Side-chain preferences of a minibinder against an actinomycete ferredoxin

A tyrosine on a helix of ferredoxin from Actinomycetes is the landmark of the site studied here, offering both an aromatic ring and a hydroxyl to a 75-residue minibinder. None of the binders has been made or assayed, and all structures and binding effects are computed.

The target sequence is: MATYRAADIDVDTTMCQGLGYCERVAGGIFHVDEDSGLAVAPASVDGQEATDAAIAAEELCPTRAISLRLHQTTTD

The starting binder is: SARRITKRTLQIFVKIAADLAKEQGKEKLVADIRRKIDNVNDDDDAKRDLMDELRVLMRKLGDPKFDKVVYLFNN

In the starting model, binder residues F13, D63, F66 and V69 surround that tyrosine, target Y21. The binder's first helix lies against target A56, E59 and L60, while its fourth helix reaches the target loops bearing Q17, L19 and P62. Each step makes an edit to the template, meaning the best design so far, and is judged against it.

The first step, I12D in the first helix, gives weaker predicted binding. The isoleucine rests against target A56, E59 and L60, whereas the aspartate variant cannot be placed reliably. A carboxylate probably suits neither the nonpolar side chains nor the negative charge of E59.

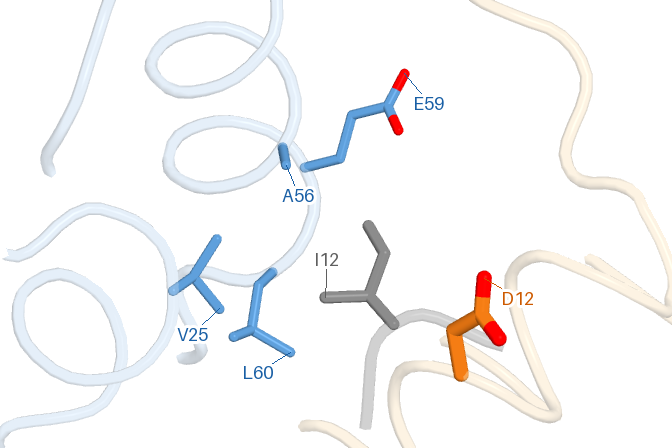
I12D beside target V25, A56, E59 and L60, with the old side chain in gray, the new one in orange and target residues in blue. In every panel, a dashed line is a polar contact in that particular model; a bond that most other predictions lack is treated as absent in the text.

With F66L, in the fourth helix, predicted binding is weaker. Binder F66 lies against target Y21 and hydrogen-bonds to it through the backbone. The variant has no dependable docked arrangement, which suggests that leucine is a poor substitute for the broad phenyl ring.

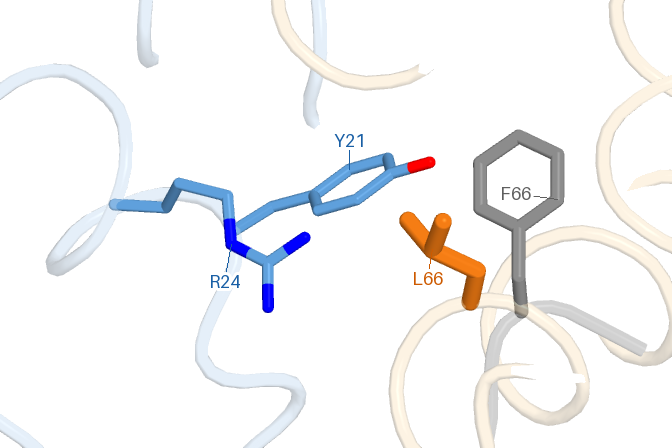
F66L with target Y21 and R24.

L72V, further along that helix, also weakens predicted binding. The leucine reaches target Q17, P62 and T63, and with valine the binder's placement becomes uncertain. Valine may be too short to span the gap, and it is less suited to a helix.

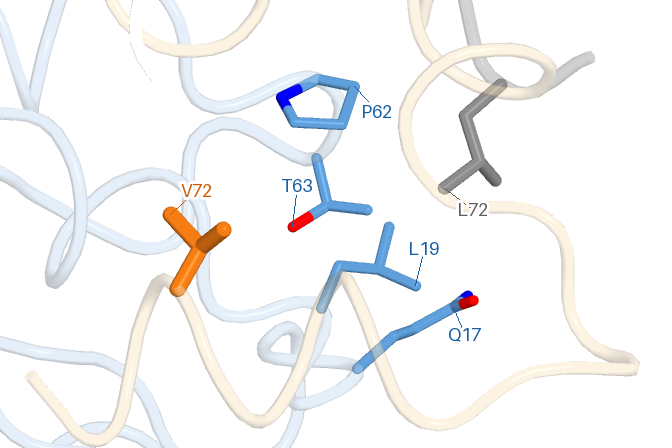
L72V laid onto the earlier design's pose, near target Q17, L19, P62 and T63.

R8K, in the first helix, leaves predicted binding about the same. Either side chain leans on target E59, and neighboring binder T9 gains a backbone hydrogen bond to that glutamate. The two long cations seem interchangeable here, and the template keeps R8.

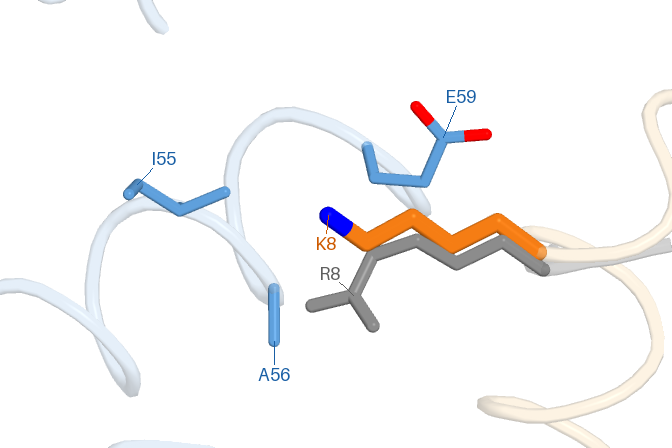
R8K with target I55, A56 and E59.

After V69E, predicted binding is much weaker. This fourth-helix valine sits against target Y21, and the glutamate variant yields no trustworthy complex. The likely cost is that of stripping water from a charged group to bury it beside the ring.

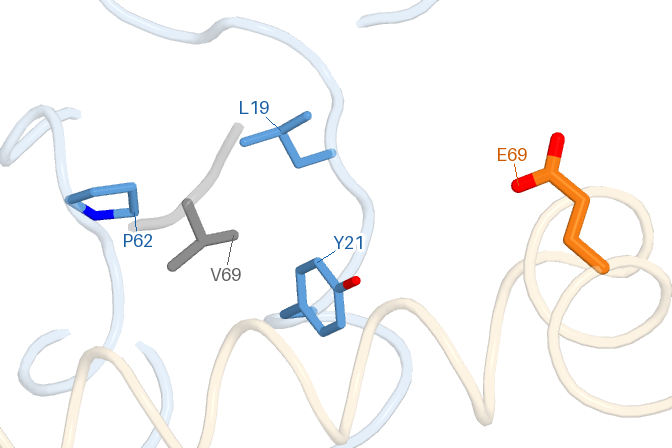
V69E laid onto the earlier design's pose, near target L19, Y21 and P62.

I16W, in the first helix, makes predicted binding much weaker. The isoleucine touches target R24, but the tryptophan variant finds no well-defined position on the target. Although an indole can stack on arginine, there is probably too little room for one here.

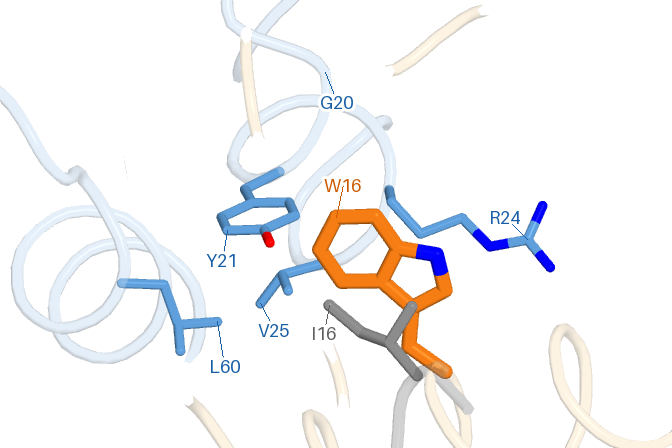
I16W among target G20, Y21, R24, V25 and L60.

Weaker predicted binding follows F73V, near the end of the fourth helix. The phenylalanine meets target P62, a favorable kind of pairing between aromatic and proline rings. Valine presumably falls short of the proline, though the variant's geometry is too uncertain to show this.

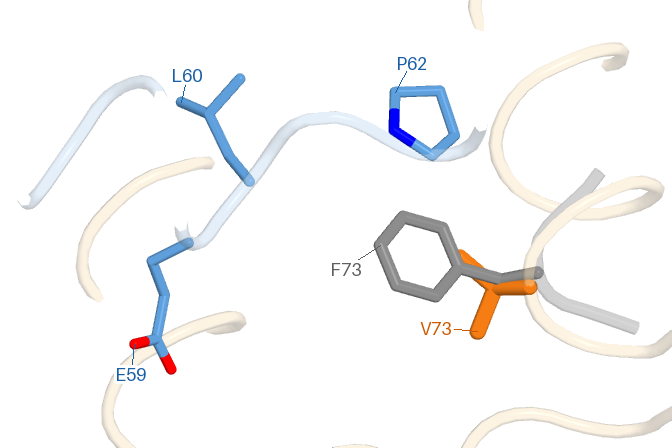
F73V with target E59, L60 and P62.

A2L, in the binder's N-terminal loop, makes no appreciable difference to predicted binding. Alanine only grazes target R64, and leucine holds no lasting contact, so its extra surface appears to go unused. The starting design remains the template.

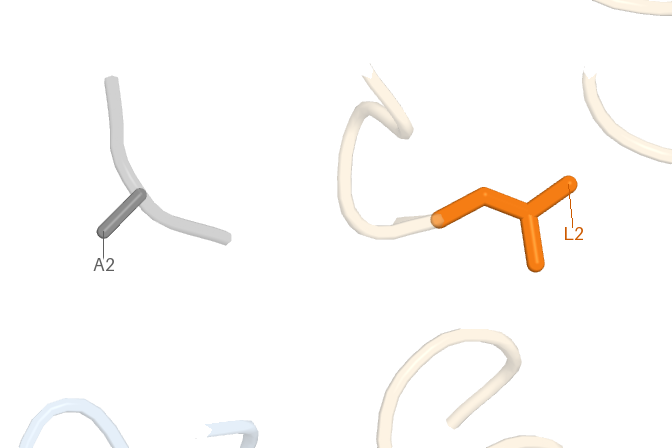
A2L with the old binder laid onto the new pose and no target residue near enough to draw.

With R3K, in the same loop, predicted binding is stronger. The arginine lies against target R64, bringing like charges close together. Lysine still touches R64, but without that close approach of charges, and it hydrogen-bonds to the backbone of target E58, E59 and C61. Its compact ammonium group probably nests among their carbonyl oxygens while easing the repulsion. The edit enters the template.

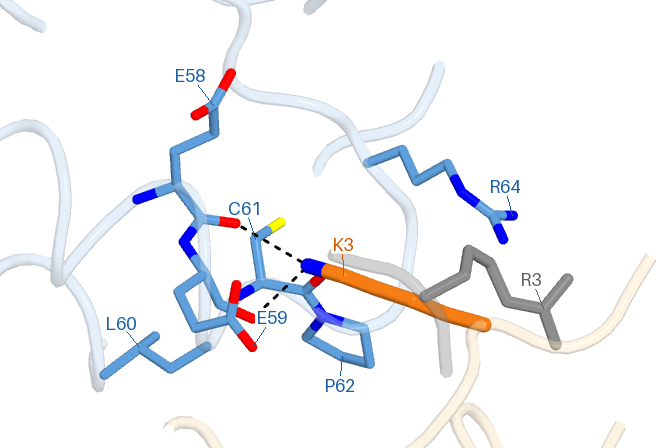
R3K with target E58, E59, L60, C61, P62 and R64.

I12L strengthens predicted binding and is carried forward. Leucine keeps the isoleucine's contacts with target A56 and L60 and gives up the one with E59. Elsewhere, binder K65 no longer sits near the like charge of target R24, and binder F73 loses touch with L60. Leucine's shape may fit the nonpolar patch better, although reduced repulsion could also contribute.

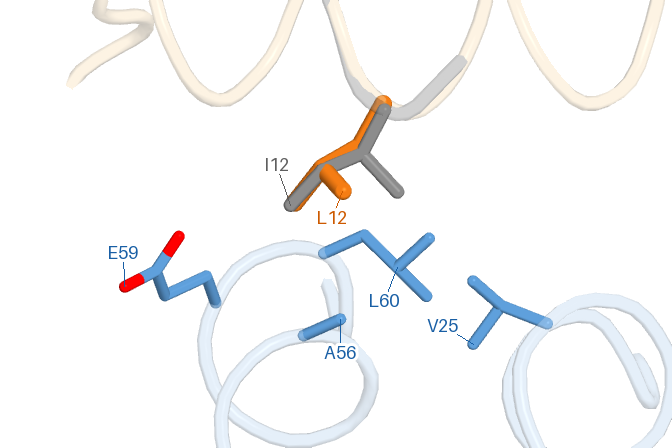
I12L with target V25, A56, E59 and L60.

T9V, a helical turn earlier, gives stronger predicted binding and joins the template. The threonine hydrogen-bonds to target E59 in the starting design but by now only brushes it, as does valine. The contacts do not explain the gain; possibly a methyl is easier to accommodate than a hydroxyl that has lost its partner.

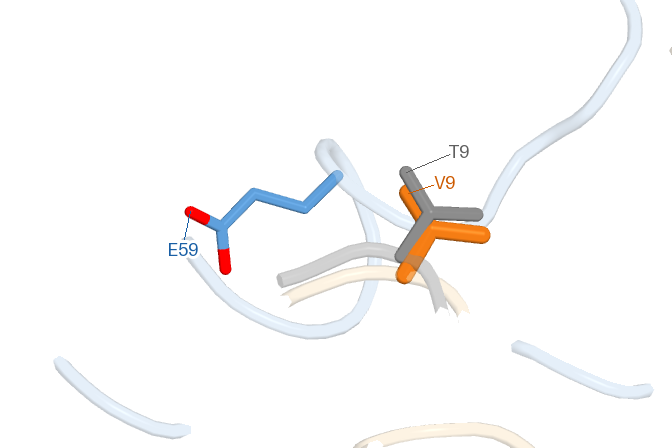
T9V beside target E59.

Predicted binding is essentially unchanged by K65N, in the fourth helix. Lysine skims target L19 and Y21, and asparagine settles more closely against both. The closer fit brings no evident benefit, so the template retains K65.

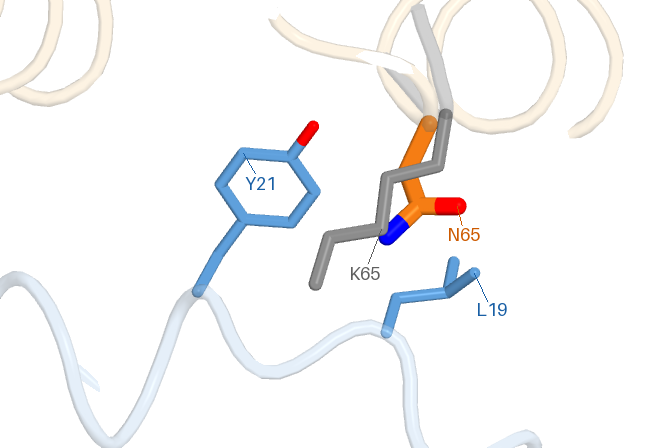
K65N with target L19 and Y21.

L12F leaves predicted binding much weaker. Like leucine, phenylalanine contacts target A56 and L60, and it also reaches E59, while binder L72 picks up target Q17. The added contacts do not account for the loss, but the rigid ring may be too bulky for a patch that suits leucine.

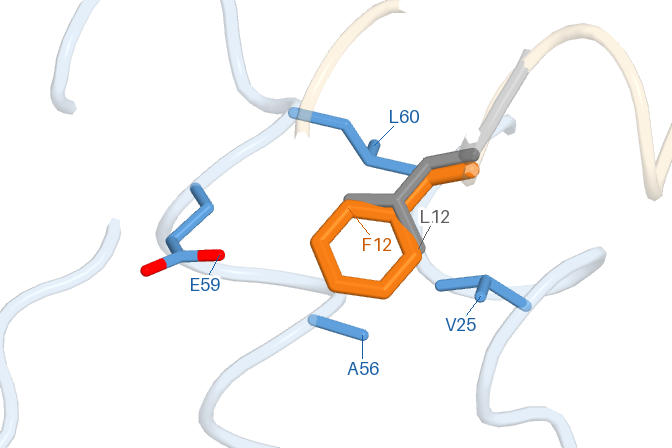
L12F with target V25, A56, E59 and L60.

For V9L, predicted binding is weaker. Where valine hardly reaches target E59, leucine extends to L60, and binder K3 gains contact with target P62. The cause is not evident from these changes, although a longer side chain might crowd binder L12 and F13, which already use L60.

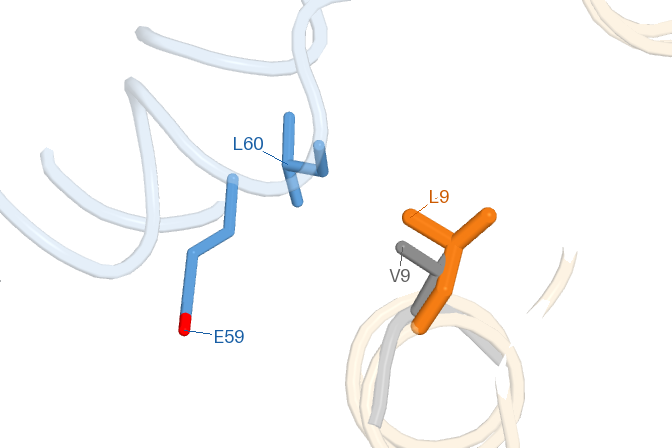
V9L with target E59 and L60.

F66L, now made on the template carrying R3K/T9V/I12L, again weakens predicted binding. This time the complex is interpretable: leucine preserves both the packing and the backbone hydrogen bond with target Y21. Binder K3 and V69 also gain contact with target P62, and binder L72 with Q17. The loss in both backgrounds suggests that an aromatic partner offers Y21 something an aliphatic one does not.

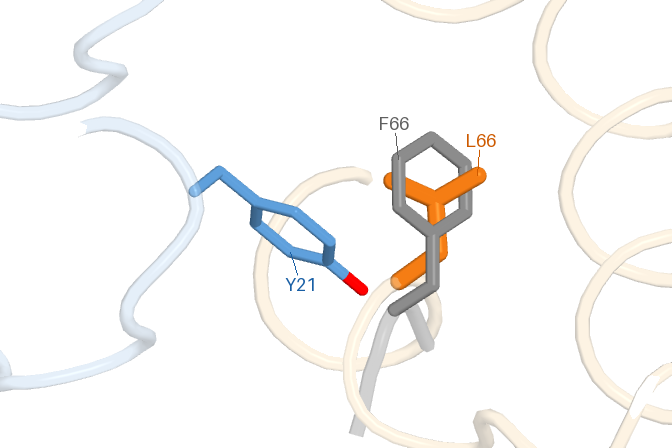
F66L beside target Y21.

K65W results in weaker predicted binding. Tryptophan presses against target L19 and Y21, which lysine only skims. Since asparagine makes the same contacts without penalty, the indole's bulk is a likelier cause than the loss of the positive charge. A new backbone hydrogen bond from binder A2 to target R64 does not compensate.

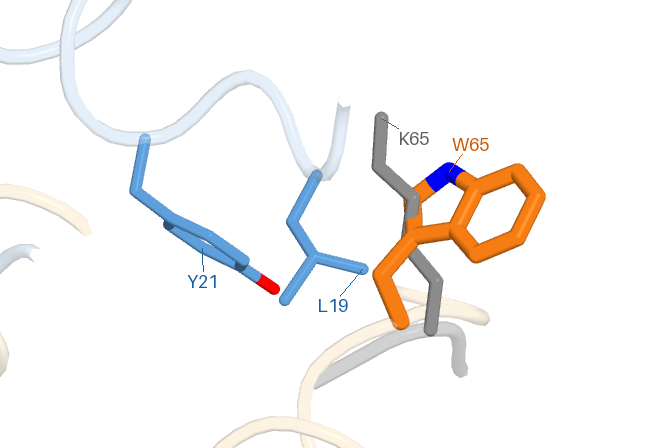
K65W with target L19 and Y21.

Predicted binding becomes much weaker with F66Y. The new tyrosine still meets target Y21, but the backbone hydrogen bond disappears and the binder shifts. Binder S1 loses its backbone hydrogen bond to target R64, and binder K3 its bonds to the backbone of E58 and E59. Instead, binder R4 forms a salt bridge with target E58 and touches target L70, while binder I5 meets E59. The added hydroxyl probably cannot fit in the original arrangement and so displaces the binder.

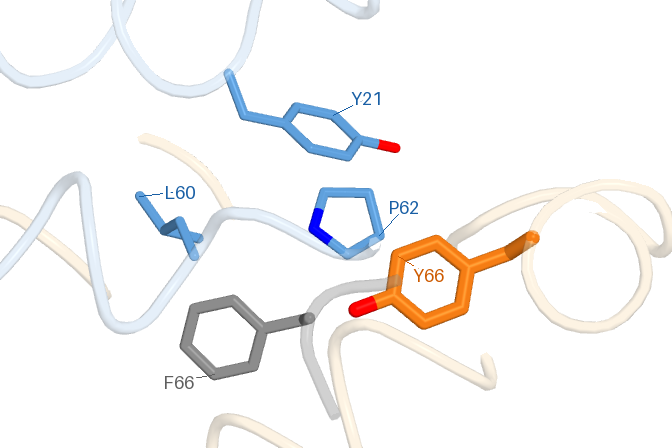
F66Y with the old binder laid onto the new pose, near target Y21, L60 and P62.

N74K, at the end of the fourth helix, makes predicted binding stronger and is kept. Neither asparagine nor lysine has a persistent contact with the target, so direct interactions offer no explanation. Longer-range attraction to the acidic ferredoxin is plausible, as is stabilization of the helix's C-terminal end by a positive charge.

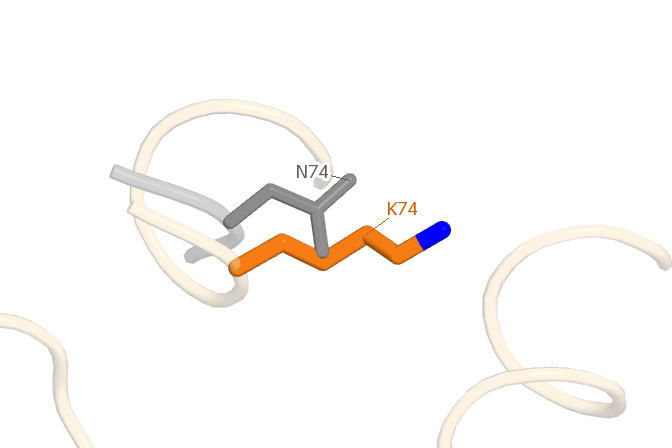
N74K, with no target residue near enough to draw.

The best design overall carries R3K/T9V/I12L/N74K. Its predicted binding is much stronger than that of the starting design, and its interface is modelled with confidence.

Its sequence is: SAKRITKRVLQLFVKIAADLAKEQGKEKLVADIRRKIDNVNDDDDAKRDLMDELRVLMRKLGDPKFDKVVYLFKN

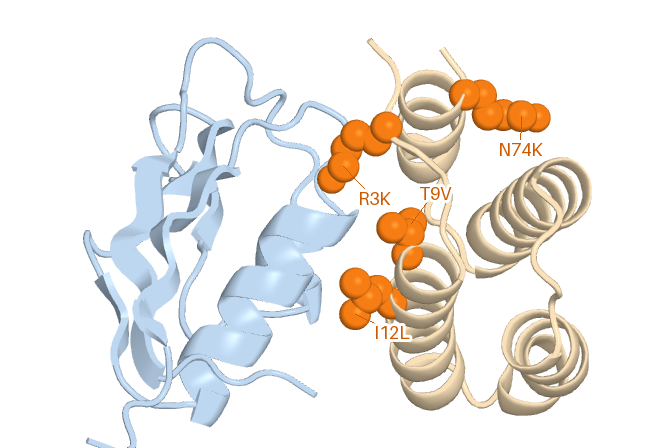
The whole final complex, with the target in pale blue, the binder in pale orange and the side chains of R3K/T9V/I12L/N74K as orange spheres.

The predictions favor a binder that encloses target Y21 in closely fitted nonpolar side chains, here F13, I16, F66 and V69. Position 66 does best with phenylalanine, ahead of both leucine and tyrosine. The adjoining target surface of A56, L60 and P62 is covered by binder L12, L72 and F73, with leucine the preferred residue tried at 12 and valine apparently too small at 72 and 73. Binder D63 hydrogen-bonds to target Y21 and pairs with R24, and binder K68 hydrogen-bonds to Q17, although these two positions, like F13, are untested by any edit.

Toward the edge of the site, the models prefer lysine at binder position 3, where it can reach the target backbone, along with valine at 9 and lysine at the non-contacting position 74. Either arginine or lysine serves at 8, beside target E59. The predictions disfavor acidic residues at 12 and 69, bulky aromatics at 12, 16 and 65, and leucine at 9. Several variants add contacts yet have weaker predicted binding, so this target appears to reward the fit of a side chain more than its reach.